Designing a minibinder for a nuclear transport factor 2 family protein

The surface this binder covers combines a helical stretch rich in alanine, a few strands bearing hydrophobic side chains, and loops dotted with proline, arginine and lysine. It belongs to a nuclear transport factor 2 family protein from Pseudomonadota, and the sequence shown may be one domain of that protein. All structures and outcomes here are computed, so every verdict on binding is a prediction from a modeled interface, not a measurement.

Target sequence: MSPMERMLAEHQCEKLIKRFAVLNDAGEYEQMVEMFAPEGAFARPSAPAELIQGRENILAAFKARPARISRHLISNILVDVTDANNATALSYVLLFTAEAGSNEAKPPYLLGRFRDRLECIDDQWLFVERLGTVDLSVQTII

Starting binder: DRERRREERRGRGADNFDVELAKREFKELADSRADLPPDASLPEKFEARRELSEEALDDAAGNPEARDELWSFIMFANQ

The 79-residue binder meets the target through its third and fourth helices and its C-terminal residue. Each step makes mutations in the parent sequence, meaning the best design so far, and is compared with it.

What does L42A/M75D/A77P do to the starting design? It ranks far worse, and the model cannot place the binder with confidence. Originally, binder L42 in helix 3 rests on target N57, while in helix 4, M75 lies against target P66 and R68, and the backbone of A77 hydrogen bonds to target S46. Shorter side chains may lose that packing, and proline can distort a helix.

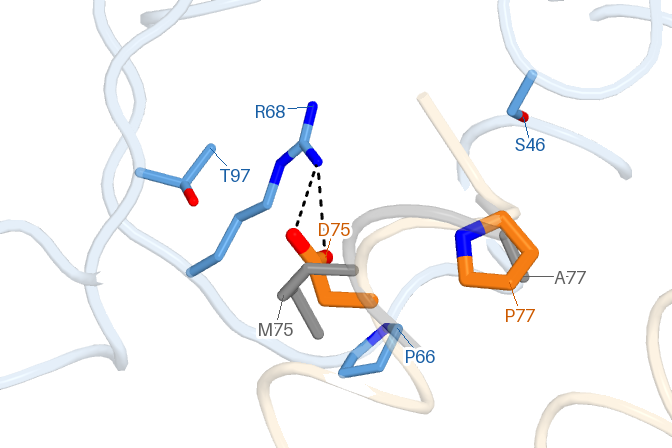
M75D and A77P near target S46, P66, R68 and T97, with old side chains gray, new ones orange and target residues blue. These views use one predicted model apiece and draw its polar contacts as dashes; the text counts only contacts that most of the models share.

How does D68S/M75E/F76Q fare in helix 4? It ranks better and becomes the parent sequence. Binder D68 formed a salt bridge with target K106 but sat near the like-charged target E99; serine hydrogen bonds to the lysine without that repulsion. Binder E75 keeps methionine's packing and adds a salt bridge to target R68 and a hydrogen bond to target T97. Binder Q76 touches target P108, whereas phenylalanine lay on target L110 and V134. Better charge matching is a plausible reason for the gain, though no mutation is tested alone.

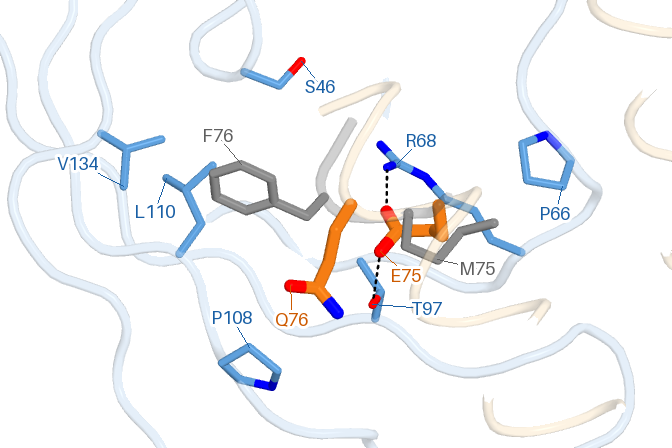
M75E and F76Q with target S46, P66, R68, T97, P108, L110 and V134.

What if E75Q/N78D moves a negative charge along helix 4? This is predicted to be harmless, ranking about level with the parent sequence, which is retained. Binder Q75 hydrogen bonds to target R68 in place of the salt bridge, while binder D78 stays against target R65 and gains a salt bridge to target R44. One charge pair may compensate for the other.

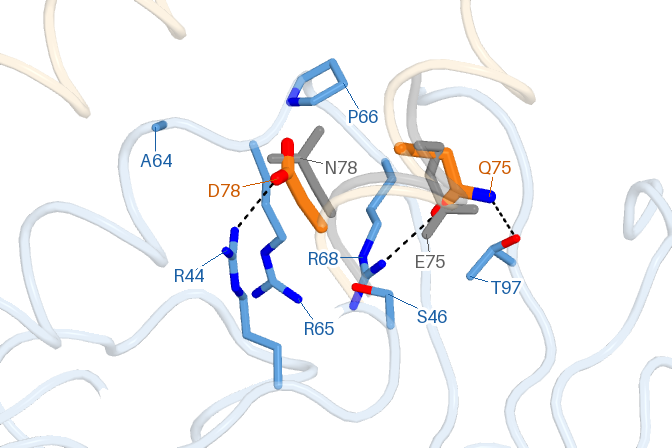
E75Q and N78D among target R44, R65, P66, R68 and T97.

What comes of F46K/R50E/Q76L? The set is predicted to be very harmful, leaving no reliable bound model. In the parent sequence, binder F46 in helix 3 nestles among target R44, I52, A60, A61 and A64, binder R50 leans on that same A64, and binder Q76 meets target P108. Lysine probably suits the ring's largely nonpolar site poorly, especially beside an arginine.

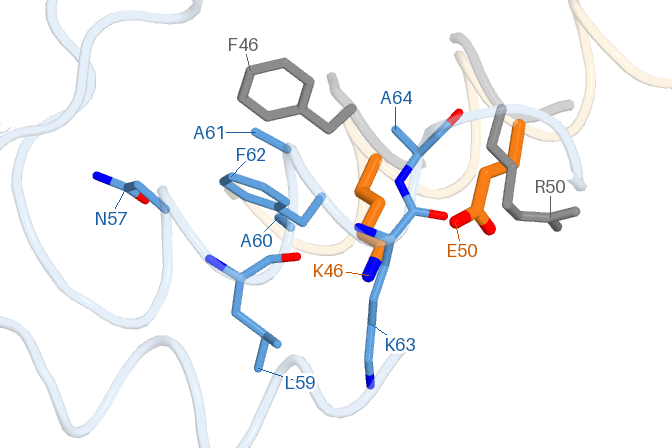
F46K and R50E, laid onto the earlier design's pose, near target A60, A61, K63 and A64.

And F46L/R67H/E75W? It ranks far worse, with the binder's position uncertain. Leucine is hydrophobic but lacks the broad face of binder F46. The other mutations remove the charges behind salt bridges from binder R67 to target E99 and from binder E75 to target R68, so both packing and electrostatics may suffer.

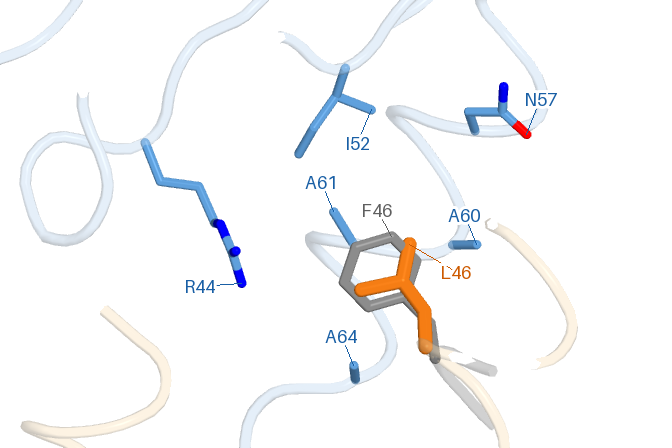
F46L with target R44, I52, N57, A60, A61 and A64.

How does helix 4 take S68V/E75Y/A77V? The prediction is of great harm, and no dependable complex emerges. Valine cannot make the side-chain hydrogen bond from binder S68 to target K106, and tyrosine cannot form a salt bridge with target R68. Valine also favors helices less than alanine does, which could disturb binder position 77, where the backbone meets target S46.

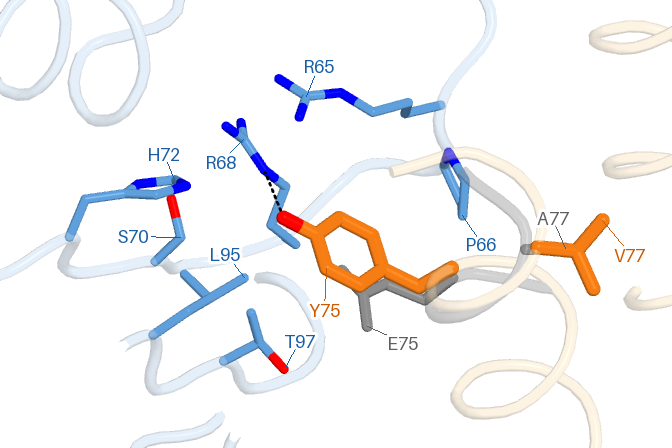
E75Y and A77V beside target R65, P66, R68, L95 and T97.

What happens with F46M/R50Q/W71F? The design ranks far worse and has no convincing placement. Binder W71, in helix 4, normally lies against target R68, T97, A98, E99 and K106 and hydrogen bonds to the backbone of target A67. Phenylalanine is smaller and lacks tryptophan's ring NH. The helix 3 mutations also alter both side chains resting on target A64, so the cause is unclear.

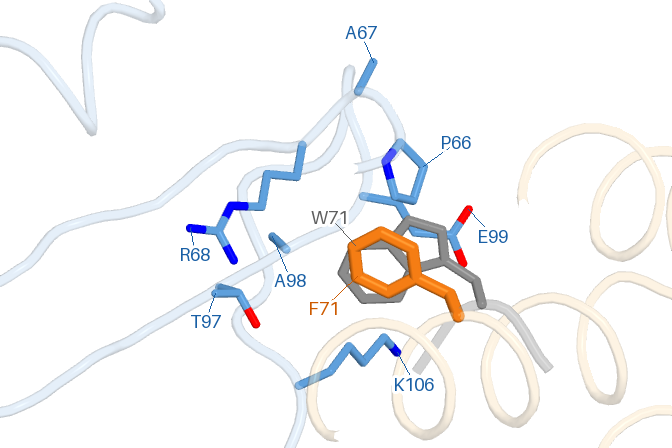
W71F with target P66, A67, R68, T97, A98, E99 and K106.

Where does L42Y/F46I/S72Y land? It ranks worse, despite new contacts. Binder Y42 extends from target N57 to I52 and A61. Binder Y72, replacing a serine that only grazed target P107, meets target A98 and K106 and hydrogen bonds to the backbone of target E99 and E104. But binder I46 keeps only target A60 and A61, and binder W71 loses its hydrogen bond and some packing. The tyrosines apparently cannot offset those losses.

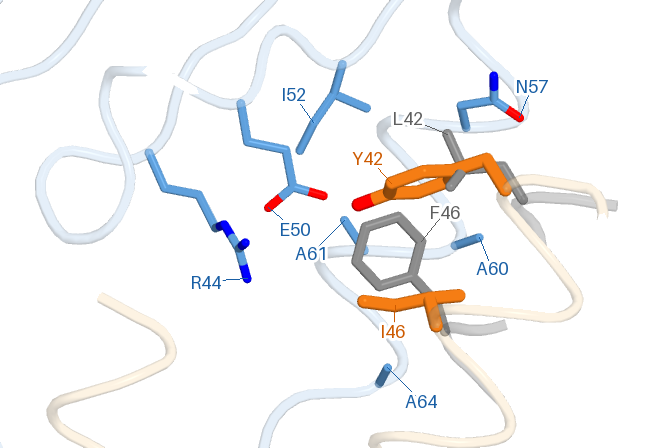
F46I and L42Y with target R44, I52, N57, A60, A61 and A64.

What about R50N/E75N/N78R? These mutations are predicted to be very harmful. Binder N50 still touches target A64, and binder R78 gains contacts with target A64 and P66. However, binder N75 only hydrogen bonds to target R68 and T97, without glutamate's packing or salt bridge, and binder F46 slips off target A64. Adding positive charge beside target R65 may also be costly.

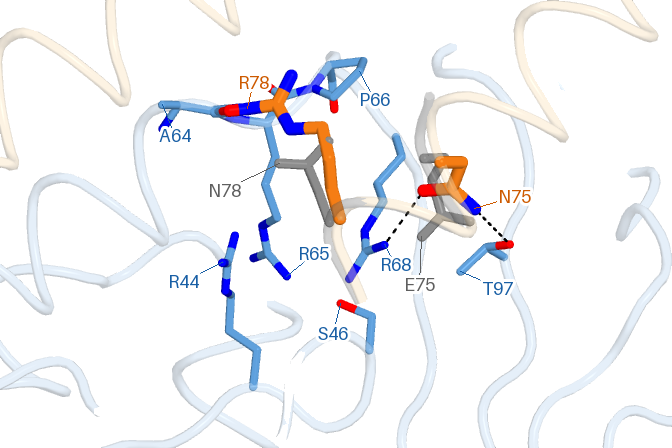
N78R and E75N among target R44, A64, R65, P66, R68 and T97.

What is the effect of R50W/S68E/W71R? It ranks far worse, and the model finds no trustworthy binding arrangement. Arginine replaces the ring of binder W71 with a positive charge near target R68 and K106, which may repel it. Binder position 68 regains a negative charge near target E99, and position 50 becomes bulkier where it met target A64.

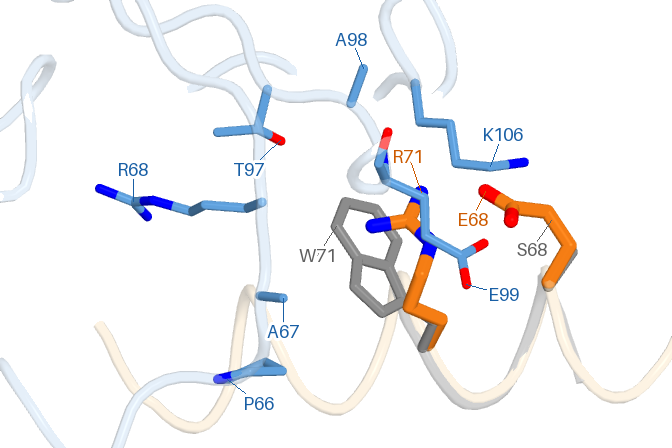
W71R and S68E, laid onto the earlier design's pose, near target R68, T97, E99 and K106.

How does P43Q/F46W/W71V compare? It ranks far worse, with no well-defined complex. Binder P43 had rested on target E56 and A60. Tryptophan may be too large for the site that binder F46 fills, while valine is probably too small to cover the loop and strand surface beneath binder W71.

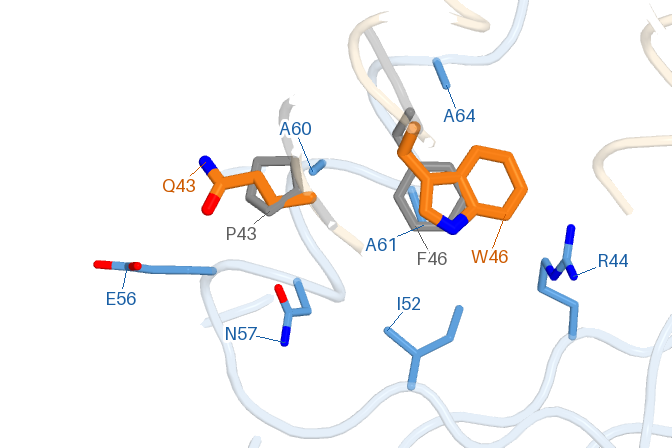
F46W and P43Q with target R44, I52, E56, A60, A61 and A64.

What follows from S68W/E75T/Q79S? The combination is predicted to be very harmful, and the binder's placement becomes unreliable. Binder Q79, the terminal residue, hydrogen bonds through its backbone to target S46 and lies on target L95 and L110, which serine may be too short to cover. The binder also gives up the serine that bonded to target K106 and the charge that paired with target R68.

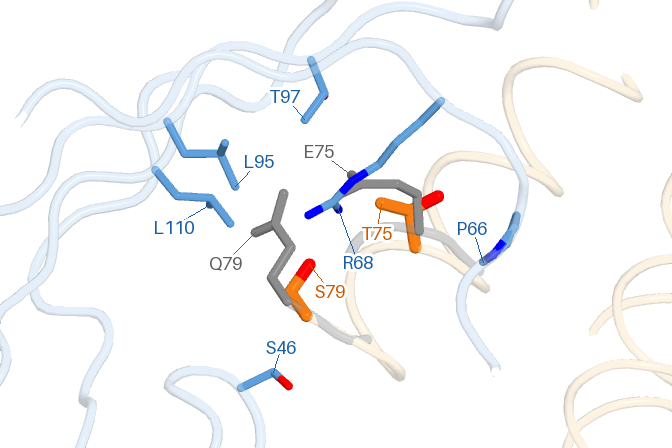
Q79S and E75T with target S46, P66, R68, L95, T97 and L110.

And what of L42S/P43Q/Q79D? This ranks far worse, without a credible bound structure. The helix 3 mutations put polar side chains where nonpolar ones touched target E56, N57 and A60. Aspartate at the binder's terminus would bring a charge up to target L95 and L110, probably a poor match for leucines.

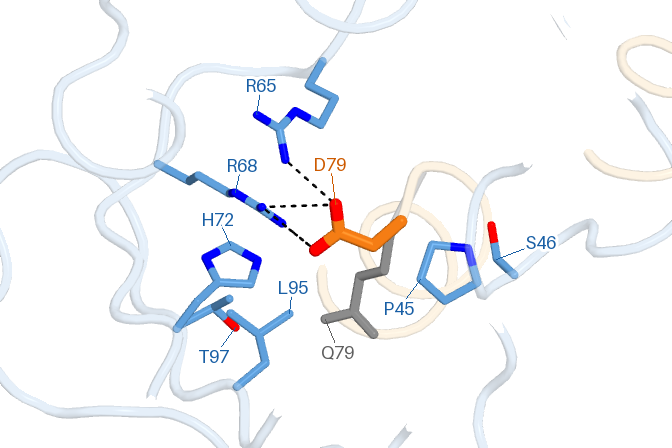
Q79D near target P45, S46, R65, R68, L95 and T97.

What does E75M/Q79N do? It ranks worse. Binder N79 preserves the contacts with target S46, L95 and L110 and adds a hydrogen bond to target R68. The restored binder M75 touches target P66 and R68 but lacks glutamate's salt bridge and contact with target T97, and binder W71 loses its hydrogen bond to target A67. This is consistent with position 75 benefiting from a long polar side chain.

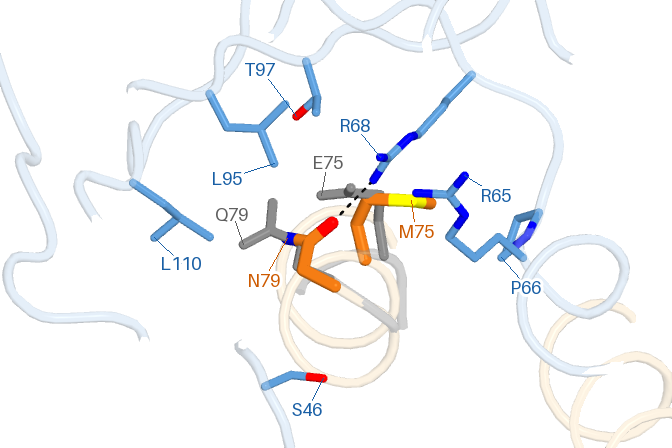
Q79N and E75M with target S46, P66, R68, L95, T97 and L110.

How does F46M/R67Q/Q79I turn out? It ranks far worse. Binder I79 keeps the terminal contacts and adds target P45. Meanwhile, binder M46 fails to reach target R44 and I52, and binder Q67 makes no lasting contact where arginine paired with target E99, although binder S68 now hydrogen bonds to that glutamate. These losses could mask any benefit from isoleucine.

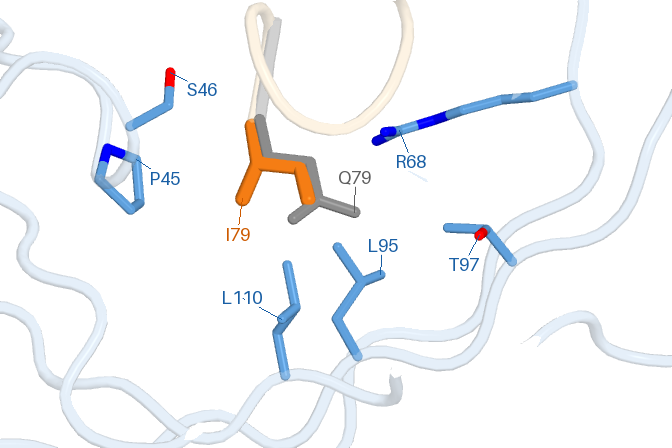
Q79I with target P45, S46, R68, L95, T97 and L110.

What is the result of K45Y/Q79V? The pair is predicted to be very helpful and is carried forward as the parent sequence. Binder V79 retains the backbone hydrogen bonds to target S46, now also packs against that serine, and sets a compact nonpolar group on target L95 and L110. Binder position 45, in helix 3, has no consistent target contact as either lysine or tyrosine, and binder E75 loses its contact with target P66 and its hydrogen bond to target T97. Valine's fit may help, but the contacts do not explain so large a gain, and tyrosine could act indirectly.

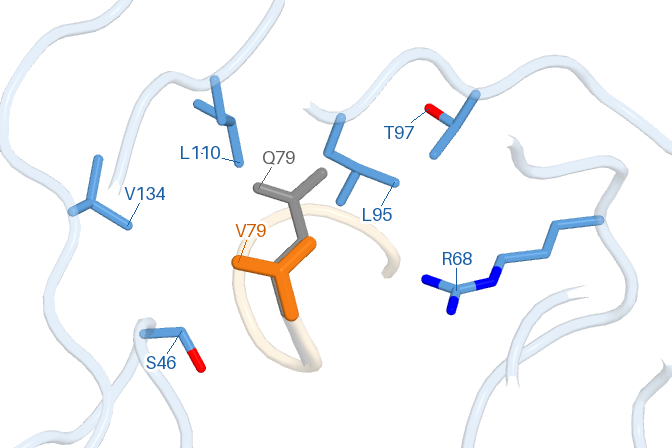
Q79V with target S46, R68, L95, T97, L110 and V134.

Where does P43L/F46V/V79A leave the design? It ranks far worse, with no confidently modeled complex. Binder P43, which touched target E56, gives way to a larger residue, while binder positions 46 and 79 both shrink. That probably leaves the target's alanine patch and its L95 and L110 poorly covered.

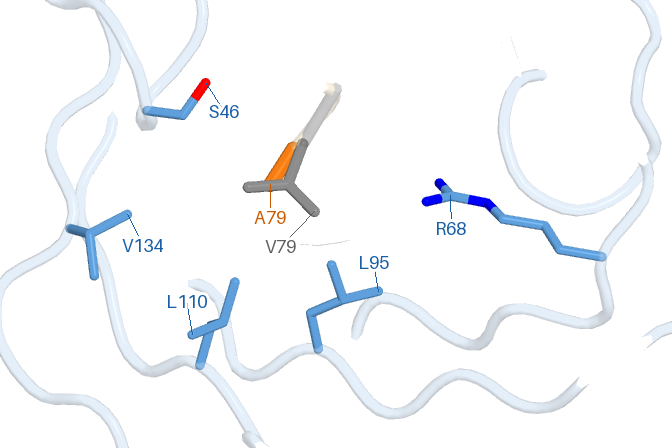
V79A with target S46, R68, L95, L110 and V134.

The best design overall carries K45Y/D68S/M75E/F76Q/Q79V. It ranks far better than the start, and its predicted interface is confident.

Final binder: DRERRREERRGRGADNFDVELAKREFKELADSRADLPPDASLPEYFEARRELSEEALDDAAGNPEARSELWSFIEQANV

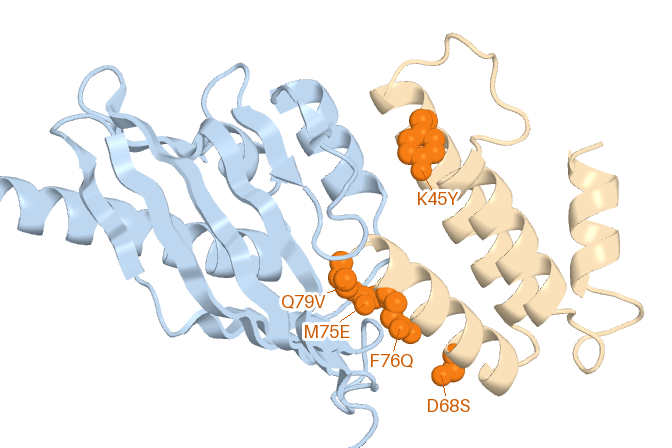
The whole final complex, with the target pale blue, the binder pale orange and side chains that differ from the start as orange spheres.

What does this target want from a binder? The predictions favor phenylalanine at binder position 46, against target I52 and the nearby alanines, and tryptophan at 71, across target T97 to E99 with a hydrogen bond to the A67 backbone. Every design replacing either ranks worse, though always with other mutations present. At binder position 79, they favor valine on target L95 and L110, with the backbone bonded to target S46.

Around these anchors, the favored binder has R67 paired with target E99, a small neutral S68 by target K106, and E75 paired with target R68; glutamine at 75 is tolerated alongside aspartate at 78. Binder Y45 and Q76 belong to the best design, but their separate contributions are unknown. The predictions argue against shrinking or charging the anchors, placing bulky rings at 75, putting proline or valine at 77, or adding positive charge beside the target's arginines.